Side-chain swaps in a nanobody against NPY3

The target was the phototropic-responsive NPH3 family protein NPY3 of Arabidopsis thaliana.

Target sequence: DWWVEDLAELSIDLFKRVVSTIRRKGGVLPEVIGEALEVYAAKRIPGFMIQNDDNDDEEDVMEQRSLLETLVSMLPSEKQSVSCGFLIKLLKSSVSFECGEEERKELSRRIGEKLEEANVGDLLIRAPEGGETVYDIDIVETLIDEFVTQTEKRDELDCSDDINDSSKANVAKLIDGYLAEISRIETNLSTTKFITIAEKVSTFPRQSHDGVYRAIDMFLKQHPGITKSEKKSSSKLMDCRKLSPEACAHAVQNERLPLRVVVQILFFEQVR

Starting nanobody, numbered sequentially along the chain: AVQLQASGGGFVQPGGSLRLSCAASGFEFDNYDMNWFRQAPGKEREFVSSISSSGYSTYYADSVKGRFTISRDNSKNTVYLQMNSLRAEDTATYYCAAQWGYEDSEYQYWGQGTQVTVSS

Predicted complex (target, then binder):
Amino acid sequence: DWWVEDLAELSIDLFKRVVSTIRRKGGVLPEVIGEALEVYAAKRIPGFMIQNDDNDDEEDVMEQRSLLETLVSMLPSEKQSVSCGFLIKLLKSSVSFECGEEERKELSRRIGEKLEEANVGDLLIRAPEGGETVYDIDIVETLIDEFVTQTEKRDELDCSDDINDSSKANVAKLIDGYLAEISRIETNLSTTKFITIAEKVSTFPRQSHDGVYRAIDMFLKQHPGITKSEKKSSSKLMDCRKLSPEACAHAVQNERLPLRVVVQILFFEQVR
Amino acid sequence: AVQLQASGGGFVQPGGSLRLSCAASGFEFDNYDMNWFRQAPGKEREFVSSISSSGYSTYYADSVKGRFTISRDNSKNTVYLQMNSLRAEDTATYYCAAQWGYEDSEYQYWGQGTQVTVSS
């Protein structure tokens, strides 16, 4: 607590030495170490708390890269020691300061372990210059893949299904919201990319498919030039039987949807 | 039943501040963009501000940019409008509205409004 702010005043070399000594002696919970890292990062990394523009293009990139790589190496392995939001901020900084692939991979793995804790805004990570989109969509695919991989491992080890289902439900809601937001923002988002992301979480439990429907509708509205085949493929992402009456009422009047989908919704509403 | 209960209006002098709230119930708040509109006596209703369902994207009418801030708290099913540097022309009844899509003409639910009066 009191010493966390004092440590943020140290050079990175001294900070690492002090934290390493504290960890070696024991008696400090991993989440306290994680807090120390977060406070340090917030104070010493330019723009860490607010990452929505280009970073410095000065000669300091090497120095910030080294600092960031050191902080990543110091992360406690315990899942609860650091927040998902903190890990994502580290990932955003690692892209900006061109950290090594191993550090980015480790951050992605850690984020995947707790992806259900992320917000949509956390997933809006600035794309590298020269890309087709403003935000990096491939990195989000990687994060989802890490979550899926780790969830599959937990299933194989016969871990509690209640915890897994809750995590999957939260991630499904997160990704539905992400797809809706990115569809609103990105005029160059391809149908293939939209579907690829949506399919990764398509079997996850959901209270309803209203979020999936809304994401599809946002995509269709923002991309009016897509083909009939693409509309059909996108519309297959939702299960019409799982739409709420509210969503069904909206969808049956939605001219962006394929007629066959509207007919299916009407059919299922009558038998419901 | 669906309800949008707007509150926080009142009388304020020019240059003052007010914070409007709109509490939602009866629908899945997280799936809706939320909007503020206003209507002064004898004038048409006009757009003030919008916030996406996630809270990430915000939009403002030119007349209020830099002075008003929209926000939302999905855990409380509530959208807010912080109004600073208020002017006489901001006098109006302020309405919140829920929008499924981002189409301007499709607002599924409307609140009853709260009166804001800016006067010396």
């Amino acid at each position: 607590d009191w010493w966390v702010e004092d440590l943020a005043e140290l050079s990175i070399d001294l900070f690492k030495r002090v934290v390493s000594t504290i960890r070696r002696k024991g008696g400090v919970l991993p989440e306290v170490i994680g807090e120390a890292l977060e406070v340090y990062a917030a104070k010493r990394i330019p723009g860490f708390m607010i990452q929505n523009d280009d970073n410095d293009d000065e000669e300091d990139v090497m120095e910030q890269r080294s600092l960031l790589e050191t902080l990543v190496s110091m992360l406690p392995s315990e899942k609860q020691s650091v927040s998902c939001g903190f890990l994502i901020k580290l990932l955003k900084s690692s892209v900006s300061f061109e950290c090594g692939e191993e550090e980015r991979k480790e951050l992605s793995r850690r984020i995947g372990e707790k992806l259900e804790e992320a917000n949509v805004g956390d997933l809006l990570i600035r794309a590298p210059e020269g890309g087709e989109t403003v935000y990096d969509i491939d990195i989000v695919e990687t994060l989802i893949d890490e979550f899926v991989t780790q969830t599959e491992k937990r299933d194989e080890l016969d871990c509690s299904d209640d915890i897994n289902d809750s995590s999957k439900a939260n991630v499904a809601k997160l990704i539905d919201g992400y797809l809706a937001e990115i569809s609103r923002i990105e005029t160059n988002l391809s149908t293939t990319k939209f579907i690829t992301i949506a399919e990764k979480v398509s079997t996850f439990p959901r209270q309803s498919h209203d979020g999936v429907y809304r994401a599809i509708d946002m995509f269709l509205k923002q991309h009016p030039g897509i083909t009939k085949s693409e509309k059909k493929s996108s519309s297959k992402l939702m299960d019409c039987r799982k739409l709420s009456p509210e969503a069904c009422a909206h969808a049956v009047q939605n001219e962006r949807l394929p007629l066959r989908v509207v007919v299916q919704i009407l059919f299922f509403e009558q038998v419901r | 039943a669906v309800q949008l209960q707007a509150s926080g209006g009142g009388f304020v002098q020019p240059g003052g501040s007010l914070r409007l709230s709109c509490a939602a119930s009866g629908f899945e708040f997280d799936n809706y963009d939320m909007n503020w509109f206003r209507q002064a006596p004898g004038k048409e209703r006009e757009f003030v501000s919008s916030i996406s369902s996630s809270g990430y994207s915000t939009y403002y009418a030119d007349s209020v940019k830099g002075r008003f801030t929209i926000s939302r708290d999905n855990s409380k099913n509530t959208v807010y409008l912080q109004m600073n540097s208020l002017r006489a022309e901001d006098t109006a009844t302020y309405y919140c509205a829920a929008q499924w899509g981002y189409e301007d003409s499709e607002y599924q639910y409307w609140g009853q409004g709260t009166q804001v009066t800016v006067s010396s």

Every structure and binding outcome here was predicted by computation, not measured.

The first step changed the binder's glutamate 28 to glutamine in CDR1 and aspartate 104 to proline in CDR3. Glu28 had grazed the target's Glu246, while Asp104 had no lasting contact. Bearing these swaps, the binder was predicted to bind with about the same strength, so the starting design remained the incumbent, the best so far. Gln28 only brushed the target's Ser208 and Asp210, and Pro104 found no partner, which may explain why little changed.

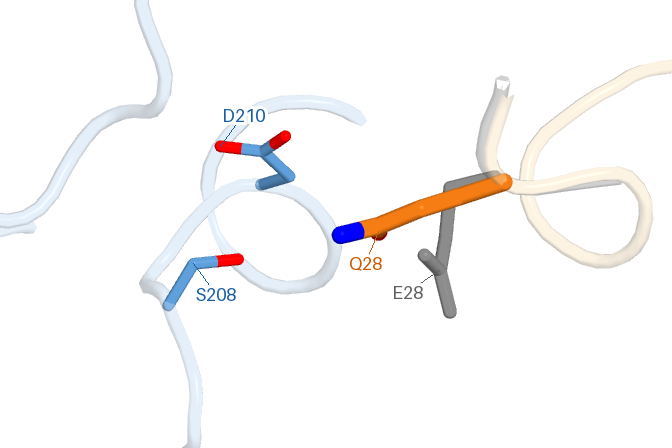
Glutamate 28 to glutamine, with the old side chain gray, the new one orange, and the target's Ser208 and Asp210 blue. Only one of the repeated predictions is pictured each time, with dashes for its possible hydrogen bonds; only those that persist from model to model count as bonds in the text.

The next step changed serine 57 to histidine in CDR2 and glutamate 103 to aspartate in CDR3. Ser57 had hydrogen-bonded to the target's Glu181, and Glu103 had formed salt bridges with its Lys221 and Arg256. Modelled binding was essentially unaffected, and the incumbent stayed. His57 kept the hydrogen bond and lay against the target's Glu181, Arg184 and Ile185. The shorter Asp103 still touched Lys221 but lost both salt bridges, so gains and losses may have cancelled.

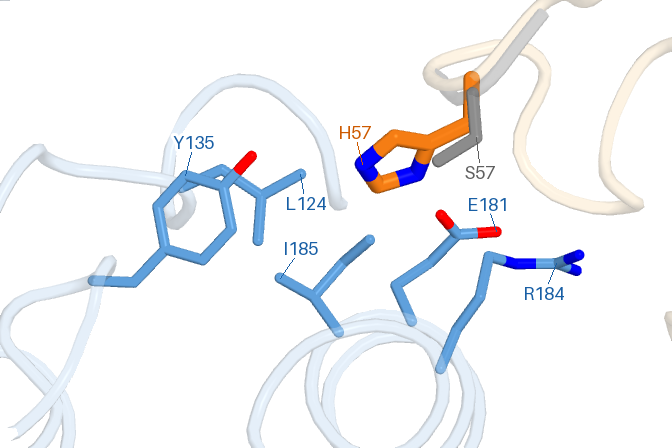
Serine 57 to histidine, with the target's Glu181, Arg184 and Ile185.

Then came glutamate 28 to threonine, with aspartate 104 to proline. Of the old residues, only Glu28 had reached the target, lightly, at Glu246. This variant was predicted to be far better able to bind and became the incumbent. Neither new residue held a contact, although the binder's Ser54 now rested on the target's Glu181, and Ser57 and Tyr59 engaged the target's Arg184. Because the first step also carried Pro104, the difference pointed to threonine over glutamine, for reasons the local contacts did not reveal.

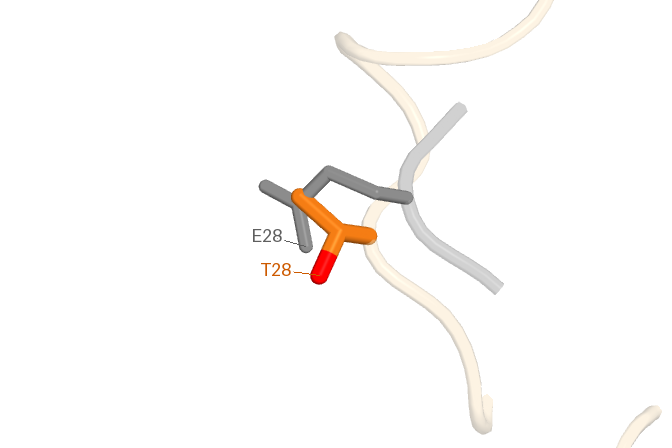
Glutamate 28 to threonine, with no target residue near enough to draw.

From there, a step changed threonine 28 to glutamate and tyrosine 102 to phenylalanine in CDR3. Thr28 had no steady partner, whereas Tyr102 lay against the target's Arg214, Asp217, Met218 and Lys221 and hydrogen-bonded to the Arg214 backbone. After these swaps, the computed affinity was far lower, and both were discarded. Phe102, lacking the hydroxyl, lost that bond and shifted toward the target's Arg184 and Gln222. Glu28 bonded to the target's Ser208 but brought its negative charge near Asp210. Either swap could have contributed.

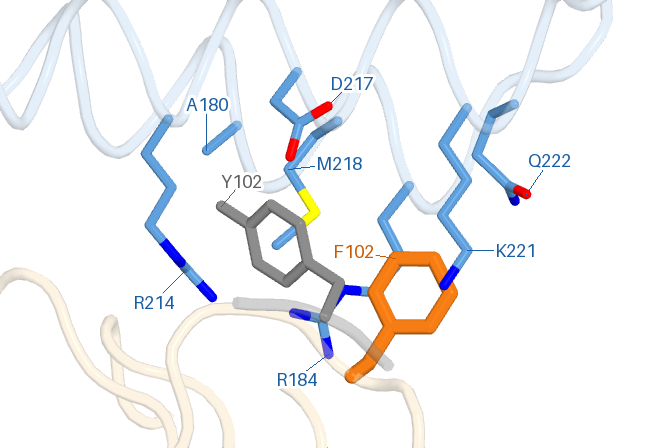
Tyrosine 102 to phenylalanine, with the target's Arg184, Arg214, Met218 and Lys221.

The following step combined serine 53 to tyrosine and tyrosine 56 to lysine, both in CDR2, with glutamate 103 to aspartate. On the target, Ser53 had skimmed Arg214, and Glu103 had paired with Lys221 and Arg256. Tyr56 had covered the target's Gly121, Leu124, Glu181 and Ile185 and bonded to its Tyr135. With these swaps, the binder was expected to bind less strongly, and the incumbent stood. The nanobody shifted on the target: Tyr53 leaned on Arg214, Lys56 reached the backbone of Glu116 and Ala118, and Asp103 held nothing. Removing a ring from a partly hydrophobic patch was one plausible cost.

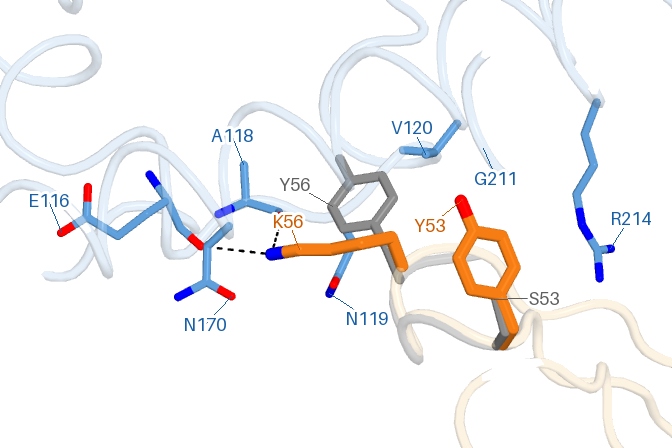
Tyrosine 56 to lysine and serine 53 to tyrosine, with the old binder overlaid on the new pose, near the target's Glu116, Ala118 and Arg214.

Next, threonine 28 to glutamate was examined with two CDR3 swaps, tryptophan 100 to phenylalanine and tyrosine 102 to tryptophan. Trp100 had nestled among the target's Asp210, Tyr213, Arg214, Glu246, Ala247 and His250. Thr28 had been free, and Tyr102 had lain along the target helix bearing Arg214. Predicted binding was slightly enhanced, making this the incumbent. Phe100 kept all those neighbours except Glu246. Trp102 preserved the bond to the Arg214 backbone and reached the target's Ala180, while Glu28 met the target's Gln207 and Ser208. Tryptophan, like tyrosine, can donate a hydrogen bond, which suggested that the earlier loss owed more to Phe102 than to Glu28.

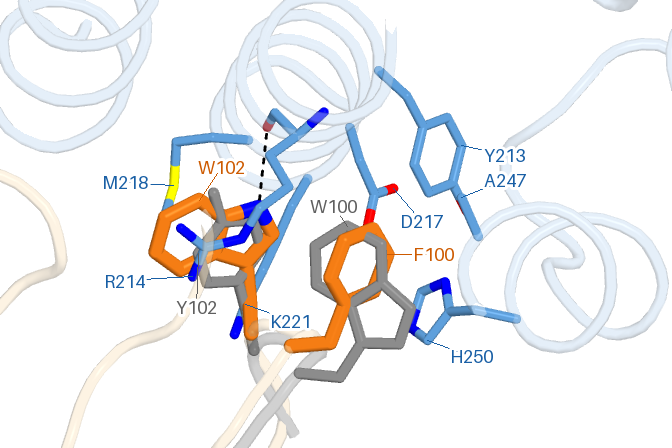
Tryptophan 100 to phenylalanine and tyrosine 102 to tryptophan, with the target's Tyr213, Arg214, Met218 and His250.

Another step changed asparagine 35 to glycine in CDR1, serine 53 to methionine and tryptophan 102 to tyrosine. Asn35 had no stable contact, while Ser53 and Trp102 both hydrogen-bonded to the target's Arg214. The variant was predicted to be far less able to bind and was dropped. Met53 pressed on the target's Gly177 and Arg214 without serine's bond, and Tyr102 bonded to Arg214 but no longer to its backbone. A long nonpolar side chain at 53 may have disturbed this polar region, though the step did not isolate it.

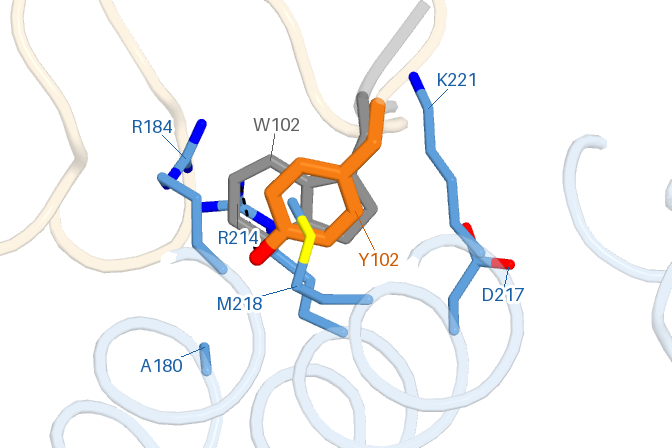
Tryptophan 102 to tyrosine, with the target's Arg184, Arg214 and Met218.

Asparagine 31 to lysine in CDR1 was then joined by phenylalanine 100 to tryptophan and glutamate 106 to tyrosine in CDR3. Asn31 and Phe100 had both touched the target's Asp210 and bonded through their backbones to its Arg214, and Glu106 had bonded to the target's His250. After these swaps, the modelled affinity was far lower, and the incumbent remained. The binder could not be placed reliably, so no contacts could explain the loss. Since Trp100 had served in earlier incumbents, suspicion fell more on the other two swaps.

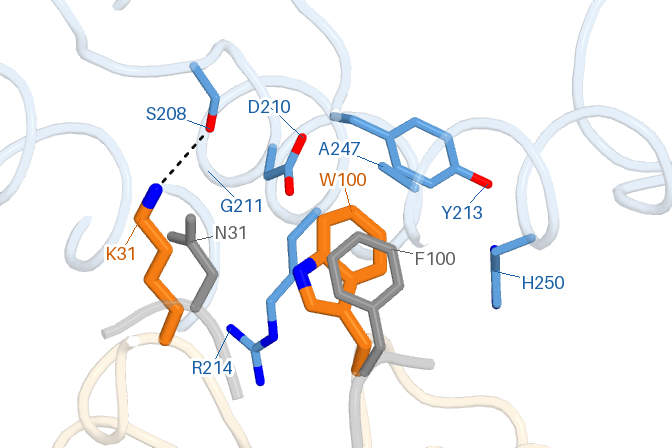
Phenylalanine 100 to tryptophan and asparagine 31 to lysine, with the target's Asp210, Arg214 and His250.

The next step combined asparagine 35 to glycine, tyrosine 59 to tryptophan in CDR2, and tryptophan 102 to tyrosine. Asn35 had no partner, Tyr59 had just reached the target's Arg184, and Trp102 had spanned the target's Ala180, Arg214, Asp217 and Met218. Bearing these swaps, the binder was predicted to bind slightly more strongly and became the incumbent. Gly35 stayed out of contact, Trp59 lay against Arg184, as broad rings often do with arginine, and Tyr102 retained the bond to the Arg214 backbone. The same Gly35 and Tyr102 had accompanied Met53, making methionine the likelier cause of that earlier loss.

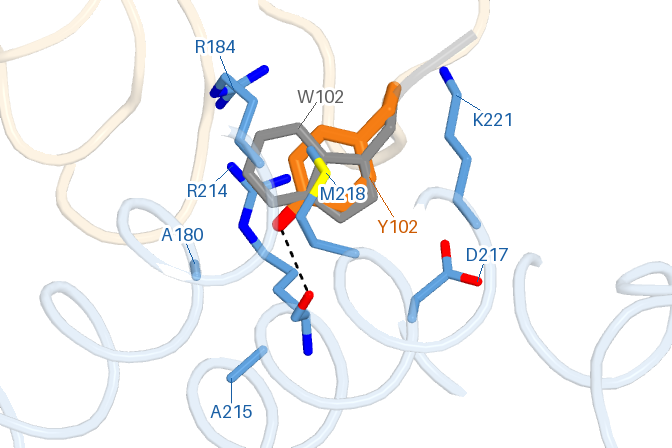
Tryptophan 102 to tyrosine, with the target's Arg214, Asp217, Met218 and Lys221.

Glutamate 28 to aspartate was then examined with tryptophan 59 to tyrosine. Glu28 had bonded to the target's Gln207 and Ser208, and Trp59 had rested on the target's Arg184. Computed binding was about the same, and neither swap was kept. Asp28 lost both bonds while staying near the like-charged Asp210 of the target. Tyr59 hydrogen-bonded to Arg184, and the binder's Asp33 regained a salt bridge to that arginine, perhaps compensating.

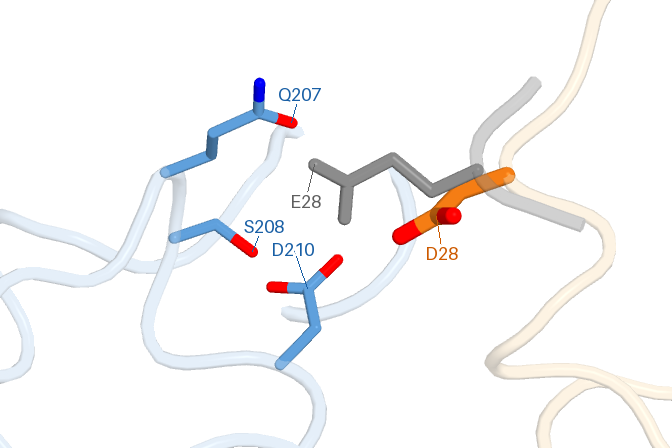
Glutamate 28 to aspartate, with the target's Gln207, Ser208 and Asp210.

A single swap followed, glycine 101 to glutamine in CDR3. Gly101 had made only glancing contact with the target's Arg214 and His250. This variant was expected to be far less able to bind and was set aside. Gln101 hydrogen-bonded to the target's Arg214 and Asp217 and pressed on His250, but the binder's neighbouring Tyr102 lost its bond to the Arg214 backbone. Glycine probably allowed the close fit or loop shape that seated Tyr102, and the new bonds apparently could not make up for that.

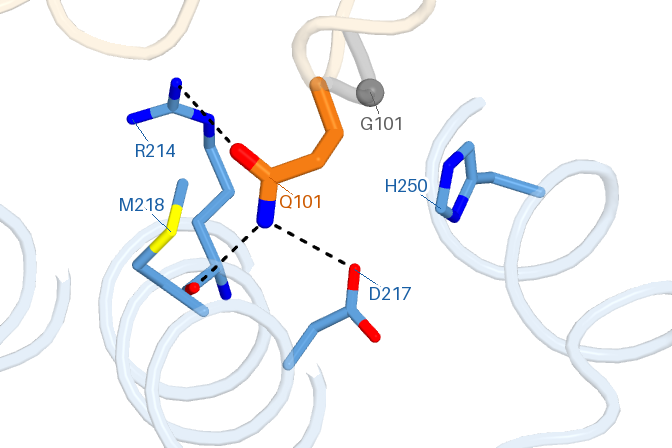
Glycine 101 to glutamine, with the target's Arg214, Asp217 and His250.

Serine 53 to histidine was next paired with tryptophan 59 to tyrosine. The serine had bonded to the target's Arg214, and the tryptophan had covered its Arg184. After these swaps, the predicted affinity was about the same, leaving the incumbent in place. His53 bonded to the backbone of the target's Gly177 and touched its Ala180 and Glu181, while Tyr59 only grazed Arg184. Position 53 thus seemed to accept a larger residue if it supplied a replacement hydrogen bond.

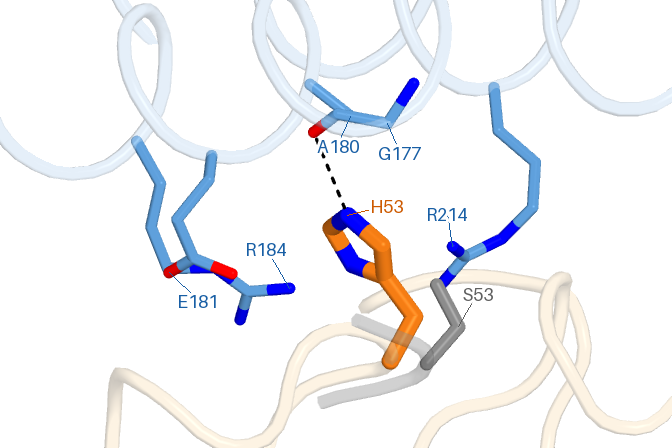
Serine 53 to histidine, with the target's Gly177, Ala180, Glu181 and Arg214.

Another step changed aspartate 30 to tryptophan in CDR1 and tyrosine 56 to lysine. Asp30 had formed a salt bridge with the target's Lys173, and Tyr56 had contacted the target's Gly121, Leu124, Tyr135 and Glu181. Carrying both swaps, the binder was modelled as binding less strongly, and the incumbent held. Trp30 lay against the target's Lys173 and Gln207 but offered no charge to pair, and Lys56 lost Gly121 and the bond to Tyr135. Both variants containing Lys56 fared worse, although neither tested it alone.

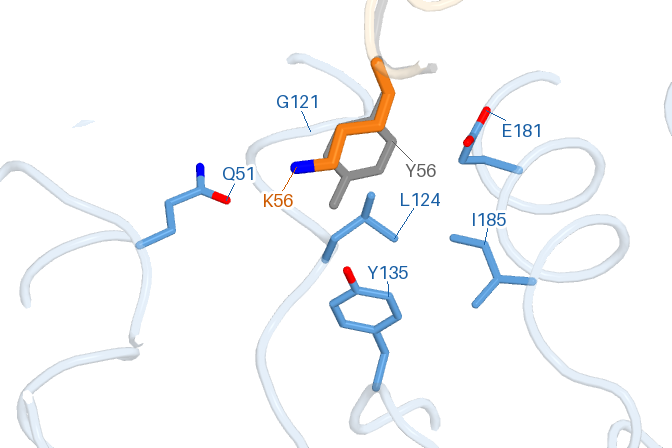
Tyrosine 56 to lysine, with the target's Gly121, Leu124, Tyr135 and Glu181.

Glutamate 28 to aspartate, serine 53 to threonine and tryptophan 59 to tyrosine were then examined together. On the target, the glutamate had engaged Gln207 and Ser208, the serine Arg214, and the tryptophan Arg184. Predicted binding was slightly diminished, and the swaps were not kept. Asp28 had no lasting contact, Tyr59 bonded to Arg184, and Thr53 merely brushed Arg214. The other two swaps had been neutral as a pair, so threonine probably caused the small loss, perhaps because its extra methyl group kept the hydroxyl from bonding.

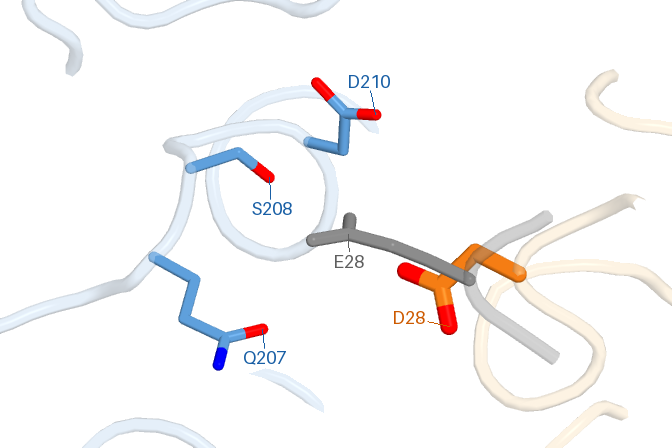
Glutamate 28 to aspartate, beside the target's Gln207, Ser208 and Asp210.

The best design overall carried asparagine 35 to glycine, tyrosine 59 to tryptophan, tryptophan 100 to phenylalanine and aspartate 104 to proline, with positions 28 and 102 back at their starting residues. It was predicted to bind far better than the start, with a confidently modelled interface, although none of these swaps had been tested alone.

Final sequence: AVQLQASGGGFVQPGGSLRLSCAASGFEFDNYDMGWFRQAPGKEREFVSSISSSGYSTWYADSVKGRFTISRDNSKNTVYLQMNSLRAEDTATYYCAAQFGYEPSEYQYWGQGTQVTVSS

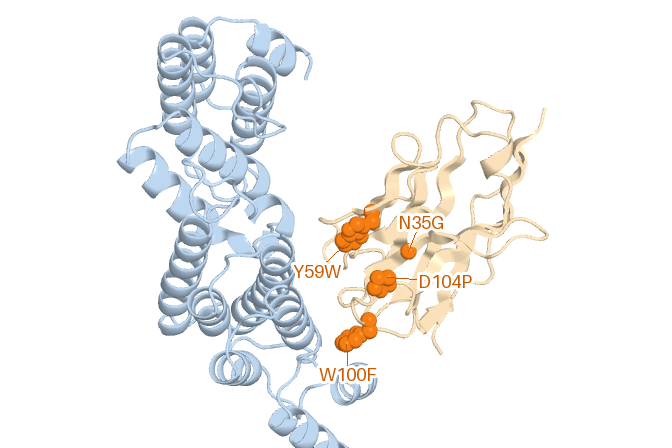
The final complex, with the target pale blue, the binder pale orange, and side chains that differ from the start as orange spheres.

Taken together, the predictions favored a binder whose CDR3 set two aromatic rings around the target's Arg214: phenylalanine or tryptophan at 100 and a hydrogen-bond donor, tyrosine or tryptophan, at 102, with glycine between them. In CDR2 they favored serines bonding to the target's Glu181, serine or histidine at 53, tyrosine at 56 over the target's Leu124, and tryptophan or tyrosine at 59 beside the target's Arg184. The binder's acidic Asp30, Asp33 and Glu103 complemented the target's Lys173, Arg214 and Arg256, while position 28 seemed to depend on the swaps around it. The predictions most clearly disfavored glutamine at 101 and leaned slightly against threonine at 53. Less certainly, because they came in combinations, the residues to avoid included lysine at 31 or 56, tryptophan at 30, methionine or tyrosine at 53, phenylalanine at 102 and tyrosine at 106.